The target is the C-type cytochrome biogenesis protein CcmI from Acidobacteriota, or possibly one domain of it.

Target sequence: MIAGLILAIAAFVYTFWPENSFASQRQKTRLDYLLERKEQLYENLRDLNFEYRAGKYPEEDYAAQRAVLESEAAQLLSEIDYLQQA

Starting nanobody, numbered straight along the chain: QVQLQESGGGLVQPGGSLRLSCAASGRIFSDDSMSWFRQAPGKEREFVATASWYDPATFYADSVQGRFTVSRDNAKNTVYLQMNSLKPEDTAVYYCAILNLLRAPIGRLYWGQGTQVTVSS

Here is the predicted structure of the unmutated complex.
Amino acid sequence: MIAGLILAIAAFVYTFWPENSFASQRQKTRLDYLLERKEQLYENLRDLNFEYRAGKYPEEDYAAQRAVLESEAAQLLSEIDYLQQA
Amino acid sequence: QVQLQESGGGLVQPGGSLRLSCAASGRIFSDDSMSWFRQAPGKEREFVATASWYDPATFYADSVQGRFTVSRDNAKNTVYLQMNSLKPEDTAVYYCAILNLLRAPIGRLYWGQGTQVTVSS
Repeated sequence: MIAGLILAIAAFVYTFWPENSFASQRQKTRLDYLLERKEQLYENLRDLNFEYRAGKYPEEDYAAQRAVLESEAAQLLSEIDYLQQA
Repeated sequence: QVQLQESGGGLVQPGGSLRLSCAASGRIFSDDSMSWFRQAPGKEREFVATASWYDPATFYADSVQGRFTVSRDNAKNTVYLQMNSLKPEDTAVYYCAILNLLRAPIGRLYWGQGTQVTVSS
């Protein structure tokens, strides 16, 4: 009776306390960083589009910067998706 | 709802070439960004290339620069990945992804199911 209860408590503590807590905290910190980067990236995209619509941005330069920012967005969102699955 | 279907994967020898296609259907906008990613066994998914909606803008990962070419056919909502000079390190499941950055709320990636590329003798 007492030995069975001790084993159940140990299994519960082992399951919930050390590994899940630390892994979750580390993922949340990285996720928070990536979400902040996401917001800054979208602001940069809006600024680029505003400058382009103002008519003072060469077409080739706009195209090159769009591709870079789009690729950065895809990579950032891919990592966010991965972390939110875990 | 967006649906993406990759095709064109297979087994090829080192130094060979392969062309992947990704057909998109459903709620597709001409200003969507289309990208390729890949995932090797036991590794995280990695970026390969982006085809911007603003033709002909493209961007490549350093590991594939000069060997891979991405292109898109907006009339067919299809993106292509031409892979030349293939190496065993290119062995992976290749995924197509689509993203719209100009529409609010800002965007999530939509993923295809992947196509296997194996480079082996």

Every structure and binding outcome here comes from prediction, not from experiment.

Do S to R at position 33 and A to R at position 57 weaken the binder's interaction with the target? Yes, the predicted interaction is far weaker. In the starting design, CDR1's S33 rests on target E70 and CDR2's A57 on target A63. The mutant cannot be placed reliably. Arginine could pair with a glutamate, but these sites may lack room for it.

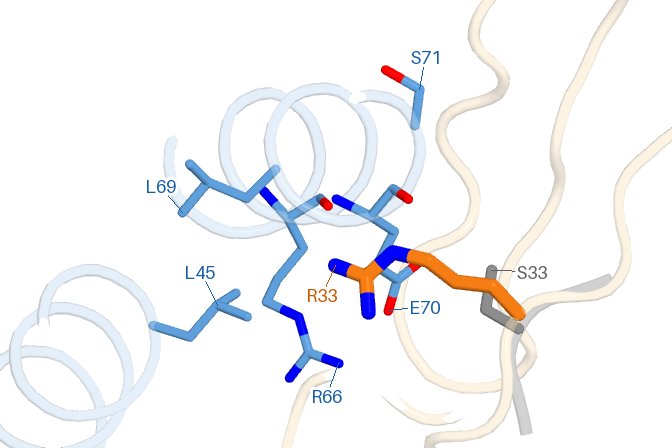
S to R at 33, laid onto the earlier pose near target R66, E70 and S71, with the old side chain gray, the new one orange and target residues blue. In every panel, a dashed line is a polar contact in that particular model; the text counts only contacts that most of the models share.

With Y to D at position 54 and F to Y at position 59, which way does binding move? There is no real predicted change, so the starting design remains the current lead. In CDR2, position 54 trades packing on target Y62 for a salt bridge with R66. Y59 covers target A67, V68 and S71 just as phenylalanine did, suggesting that the shared ring is what matters.

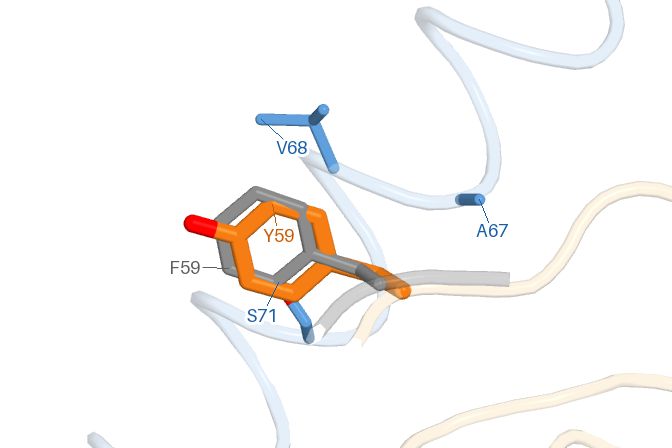
F to Y at 59, with target A67, V68 and S71.

Are L to F at position 102, I to S at position 106 and L to D at position 109 bad news for binding? Yes, predicted binding suffers badly, and no dependable pose emerges. These CDR3 residues had respectively grazed target N49, leaned on Y42, and covered A74, L77 and S78. Putting a charge on that last, largely nonpolar patch is a plausible cause, though the replacements are not tested separately.

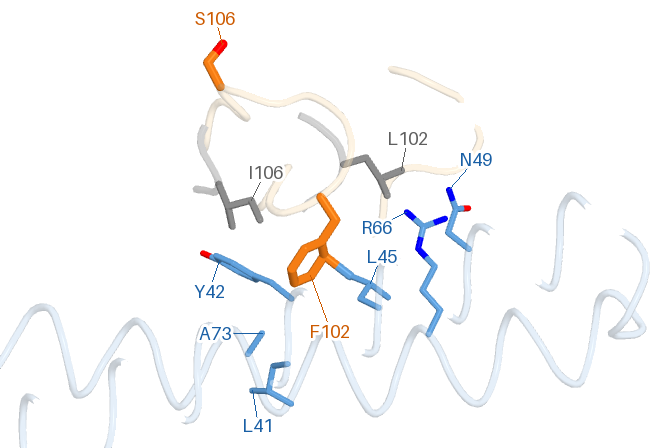
L to F at 102 and I to S at 106, with target residues including Y42, L45 and N49.

After Y to N at position 54, does binding go down? No, it stays level in the prediction, and the current lead is kept. Asparagine gives up the contact with target Y62 and finds no lasting partner. Elsewhere, the backbone of binder D31 gains a hydrogen bond to target R66, while binder L109 leaves A74. The tyrosine appears dispensable.

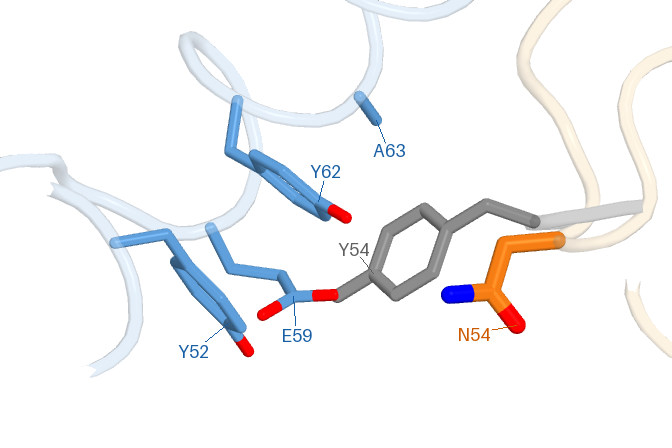
Y to N at 54, with target Y52, E59, Y62 and A63.

Do S to F at position 33, Y to N at position 54 and I to V at position 106 weaken the interaction? Yes, it is predicted to weaken. F33 still lies against target E70, N54 again lacks a partner, and the shorter V106 leaves target Y42 and only brushes K38. Since N54 alone is neutral, the cost probably comes from bulk at 33, lost reach at 106, or both.

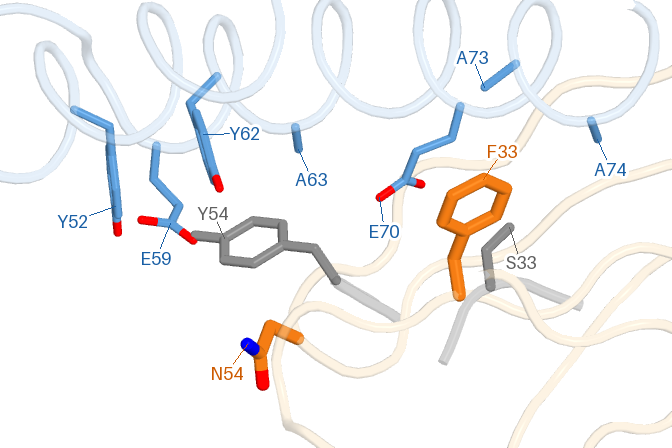
S to F at 33 and Y to N at 54, with target residues including Y62, A63 and E70.

For the mutant with S to T at position 33 and F to D at position 59, in which direction does binding change? Downward: predicted binding deteriorates. T33 adds a hydrogen bond to target E70, and D59 makes one to S71, but the ring's packing on A67 and V68 is gone. The new polar contacts may not repay the uncovering of that hydrophobic surface.

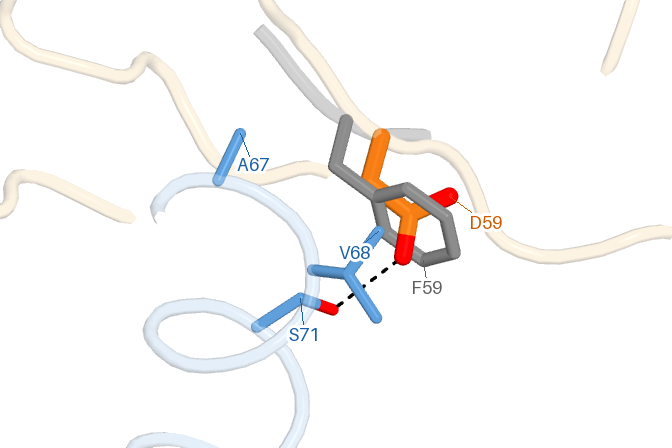
F to D at 59, with target A67, V68 and S71.

Do A to G at position 57 and I to L at position 106 spell trouble for binding? No, predicted binding rises, and this mutant becomes the current lead. G57 only skims target A63 and A67, while binder P56 now settles on A63. L106 lies against target K38, where isoleucine met Y42, and the backbone of binder D31 bonds to R66. Dropping a methyl group may let CDR2 sit more snugly, but either replacement could be responsible.

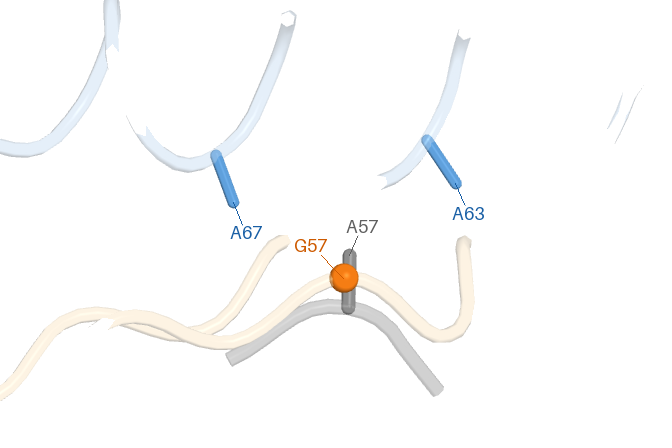
A to G at 57, with target A63 and A67.

Does binding fall after S to W at position 30 and T to K at position 50? Yes, it is predicted to fall sharply, leaving no trustworthy pose. Binder S30 was only in light contact with target R66, whereas T50 sat against E70 and S71. Lysine's charge would complement E70, but its length may not fit there, and the large tryptophan could also interfere.

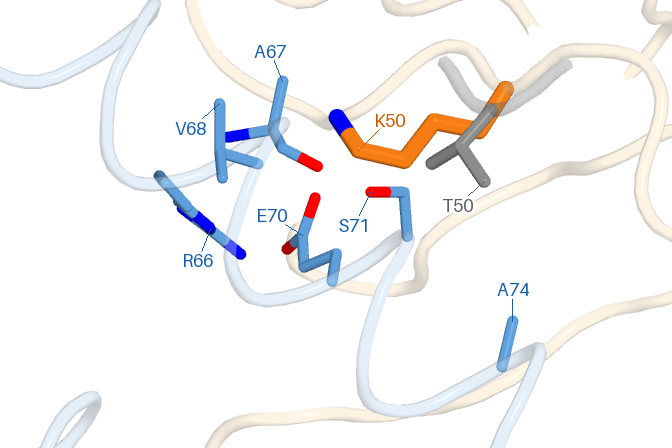
T to K at 50, laid onto the earlier pose near target A67, E70 and S71.

Does G to L at position 107 weaken the interaction? Yes, the modelled interaction is weaker. Leucine keeps this CDR3 position's backbone hydrogen bond to target K38 and adds packing on K38, Y42 and L77. However, binder L101 comes off Y42 and binder L102 off L45. The added side chain seems to compete with its own loop for the same surface.

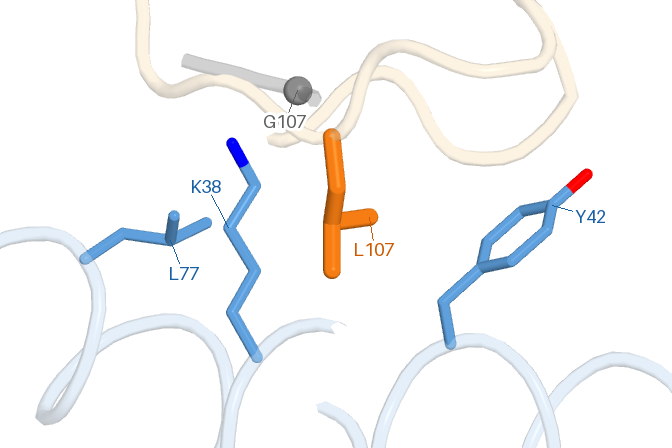
G to L at 107, with target K38, Y42 and L77.

Which way does F to I at position 59 move binding? Downward, according to the prediction. Isoleucine reaches target A67 and S71 but misses V68. Binder T50 and S52 also lose their hold on target E70, and P56 leaves A63, although binder D31 gains a salt bridge with R66. Hydrophobicity alone seems insufficient here, and a broad ring may help seat all of CDR2.

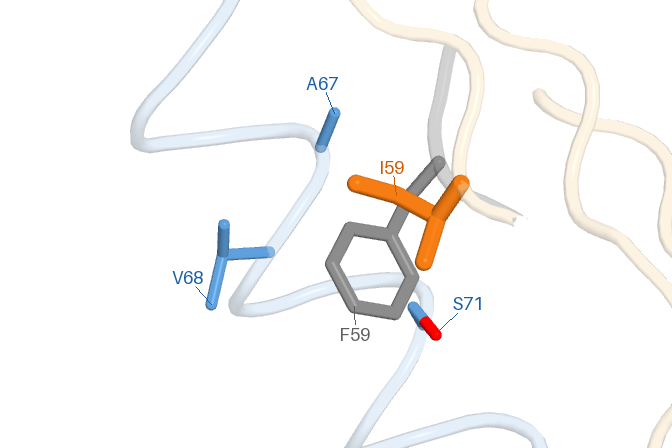
F to I at 59, with target A67, V68 and S71.

Are L to I at position 101 and L to D at position 109 bad for binding? Yes, predicted binding drops steeply, and the complex has no reliable arrangement. Binder L101 had covered target Y42 and L45, and L109 had covered A74, L77 and S78. This is another heavy loss involving D109, which suggests that the patch tolerates a carboxylate poorly, though isoleucine's different branching may contribute.

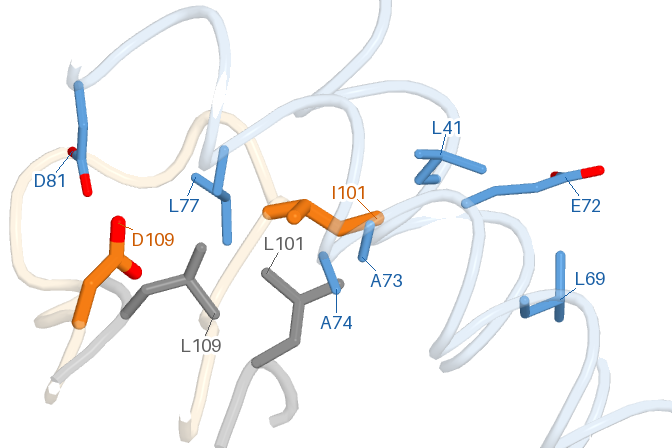
L to I at 101 and L to D at 109, laid onto the earlier pose near target A73, A74 and L77.

After S to D at position 52 and L to M at position 109, does binding go down? Yes, it is predicted to go far down, and the binder docks differently. S52 had hydrogen-bonded to target E70, whereas D52 ends up near the like-charged E72. M109 meets target D61, A64 and Q65, away from leucine's patch. Repulsion between D52 and E70 may be what disfavors the original pose.

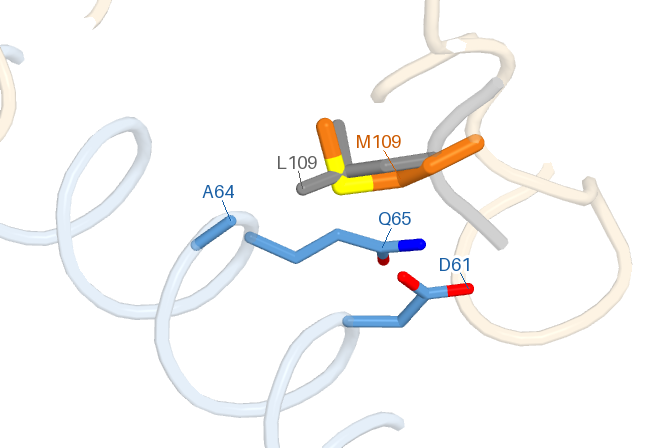
L to M at 109, with the old binder laid onto the new pose near target D61, A64 and Q65.

Does Y to S at position 54 weaken the interaction? No, the predicted interaction tightens, and the mutant takes over as the current lead. Tyrosine no longer had a stable target contact here, serine makes none either, and binder S52 loses its hydrogen bond to target E70. The contacts do not explain the gain.

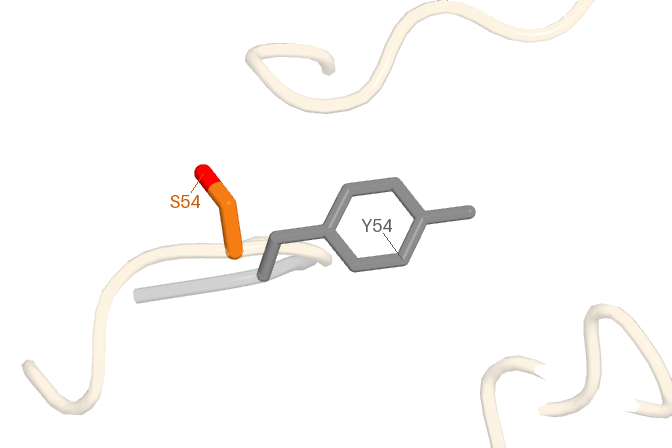
Y to S at 54, with no target residue close enough to be drawn.

With D to G at position 55, L to F at position 101 and L to F at position 102, where does binding head? Upward: predicted binding improves, making this the current lead. G55 drops aspartate's faint contacts with target Y62 and R66. F101 keeps target K38, L41, Y42 and L45 and extends to A73 and L77, which binder L99 relinquishes. F102 holds target Y42, L45 and R46 but not N49, and the backbones of binder S30 and D32 now bond to R66.

The rings may fill the hydrophobic surface between the target's helices more fully, though no replacement can be credited alone. F102 is evidently tolerated here, despite its presence in an earlier, much poorer mutant.

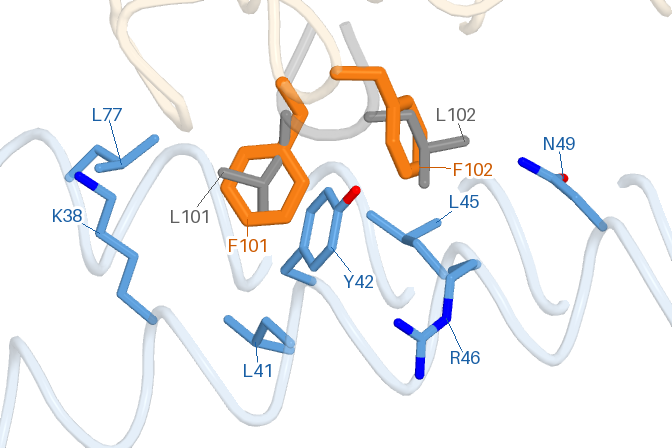
L to F at 101 and 102, with target residues including L41, Y42, L45 and L77.

Is S to D at position 33 bad news for binding? Yes, predicted binding suffers greatly, and no credible pose remains. Serine sat directly against target E70, so aspartate would bring two negative charges together. Repulsion is the likely reason for so large an effect from one replacement.

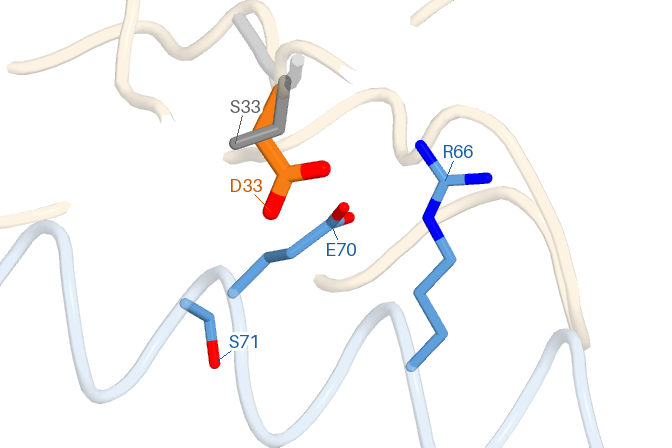
S to D at 33, laid onto the earlier pose near target R66, E70 and S71.

Does binding decline after S to Q at position 52 and G to F at position 107? Yes, it declines in the prediction. Q52 retains serine's contacts with target R66 and E70 and also bonds to the backbone of A63. F107 exchanges a backbone bond to target K38 for packing on much of the surface that binder F101 uses. Binder S30 and D32 lose their bonds to R66, and T50 leaves E70, so the larger side chains may disturb the fit around them.

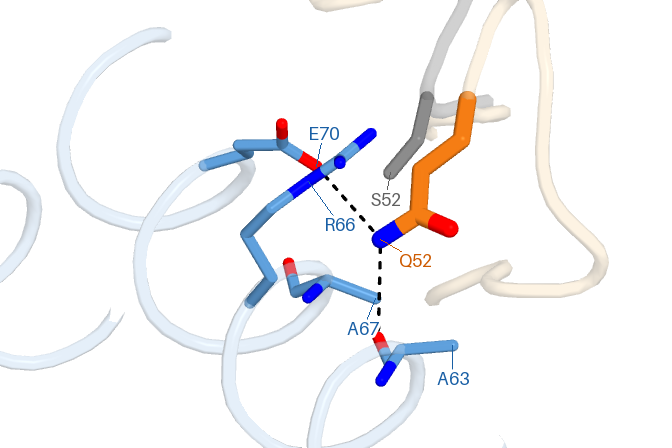
S to Q at 52, with target A63, R66, A67 and E70.

Do D to W at position 31, L to Q at position 99 and G to Y at position 107 weaken the interaction? Yes, it is predicted to weaken greatly. W31 loses aspartate's slight contact with target R66 and E70. Q99 presses a polar side chain against target L77, which leucine only brushed. Y107 lands on target Y42 without the bond to K38, and binder F101 withdraws from K38, L41 and L77. Crowding at 107 is again a suspect.

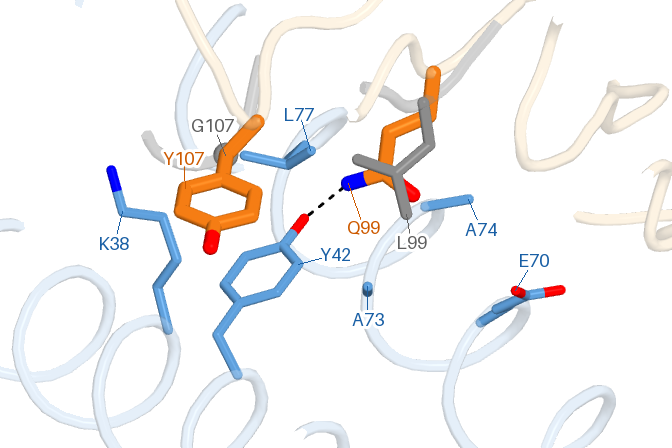
L to Q at 99 and G to Y at 107, with target residues including K38, Y42 and L77.

For S to I at position 35, G to I at position 57 and L to D at position 106, which way does binding go? Downward, and by a large predicted margin. I35 loses serine's light touch on target A74, I57 presses on A63 where glycine only skimmed it, and D106 forfeits the backbone bond to K38. Binder S30 and D32 release target R66, although D31 picks it up. Bulk at 57 or charge at 106 could be unsettling the loops.

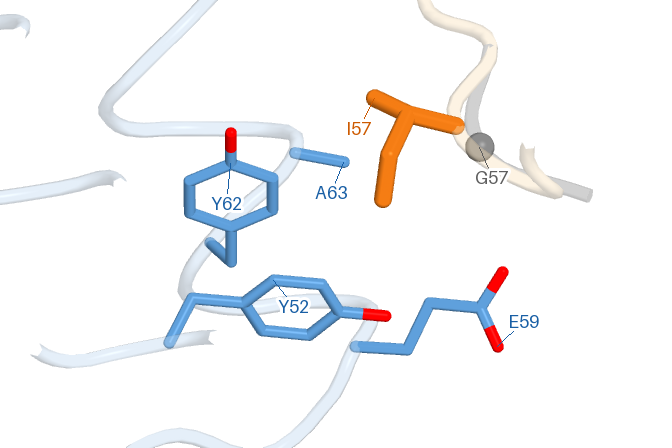
G to I at 57, with the old binder laid onto the new pose near target Y62 and A63.

The best design overall carries S54, G55, G57, F101, F102 and L106. It has a confidently modelled interface and is predicted to bind far better than the start.

Final sequence: QVQLQESGGGLVQPGGSLRLSCAASGRIFSDDSMSWFRQAPGKEREFVATASWSGPGTFYADSVQGRFTVSRDNAKNTVYLQMNSLKPEDTAVYYCAILNFFRAPLGRLYWGQGTQVTVSS

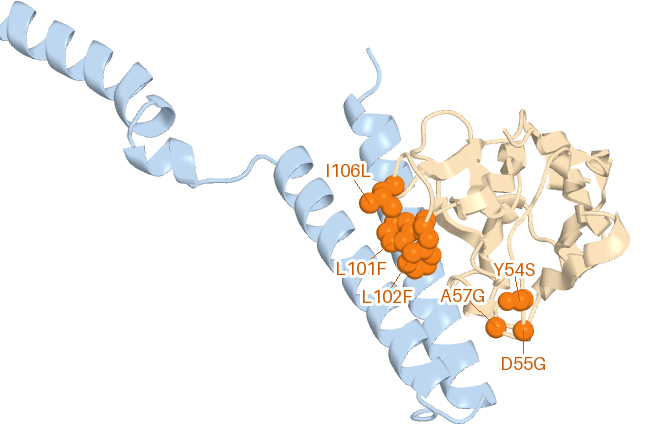
The final complex, with the target pale blue, the binder pale orange and side chains that differ from the start as orange spheres.

What does this target want from a binder? The predictions favor hydrophobic cover for its helices. That means phenylalanines at binder positions 101 and 102 over target L41, Y42, L45 and their neighbors, leucine at 109 over A74, L77 and S78, and an aromatic ring at 59 over A67, V68 and S71. Framework F37, F47 and W111 extend this cover, with W111 hydrogen-bonding to target D81, though none of them is varied here.

Around target R66 and E70, the predictions favor small, neutral side chains: binder S33, T50, S52 and S54, with G55 and G57 nearby. In the final model S52 bonds to E70 and S54 to R66. Binder backbone holds target R66 through positions 30 and 32, and K38 through L106 and G107.

They disfavor acidic residues facing target E70 or the hydrophobic patches, bulk at binder positions 33, 50 and 57, and large side chains in place of G107. Extra contacts at one position are a poor bargain when neighboring residues lose theirs.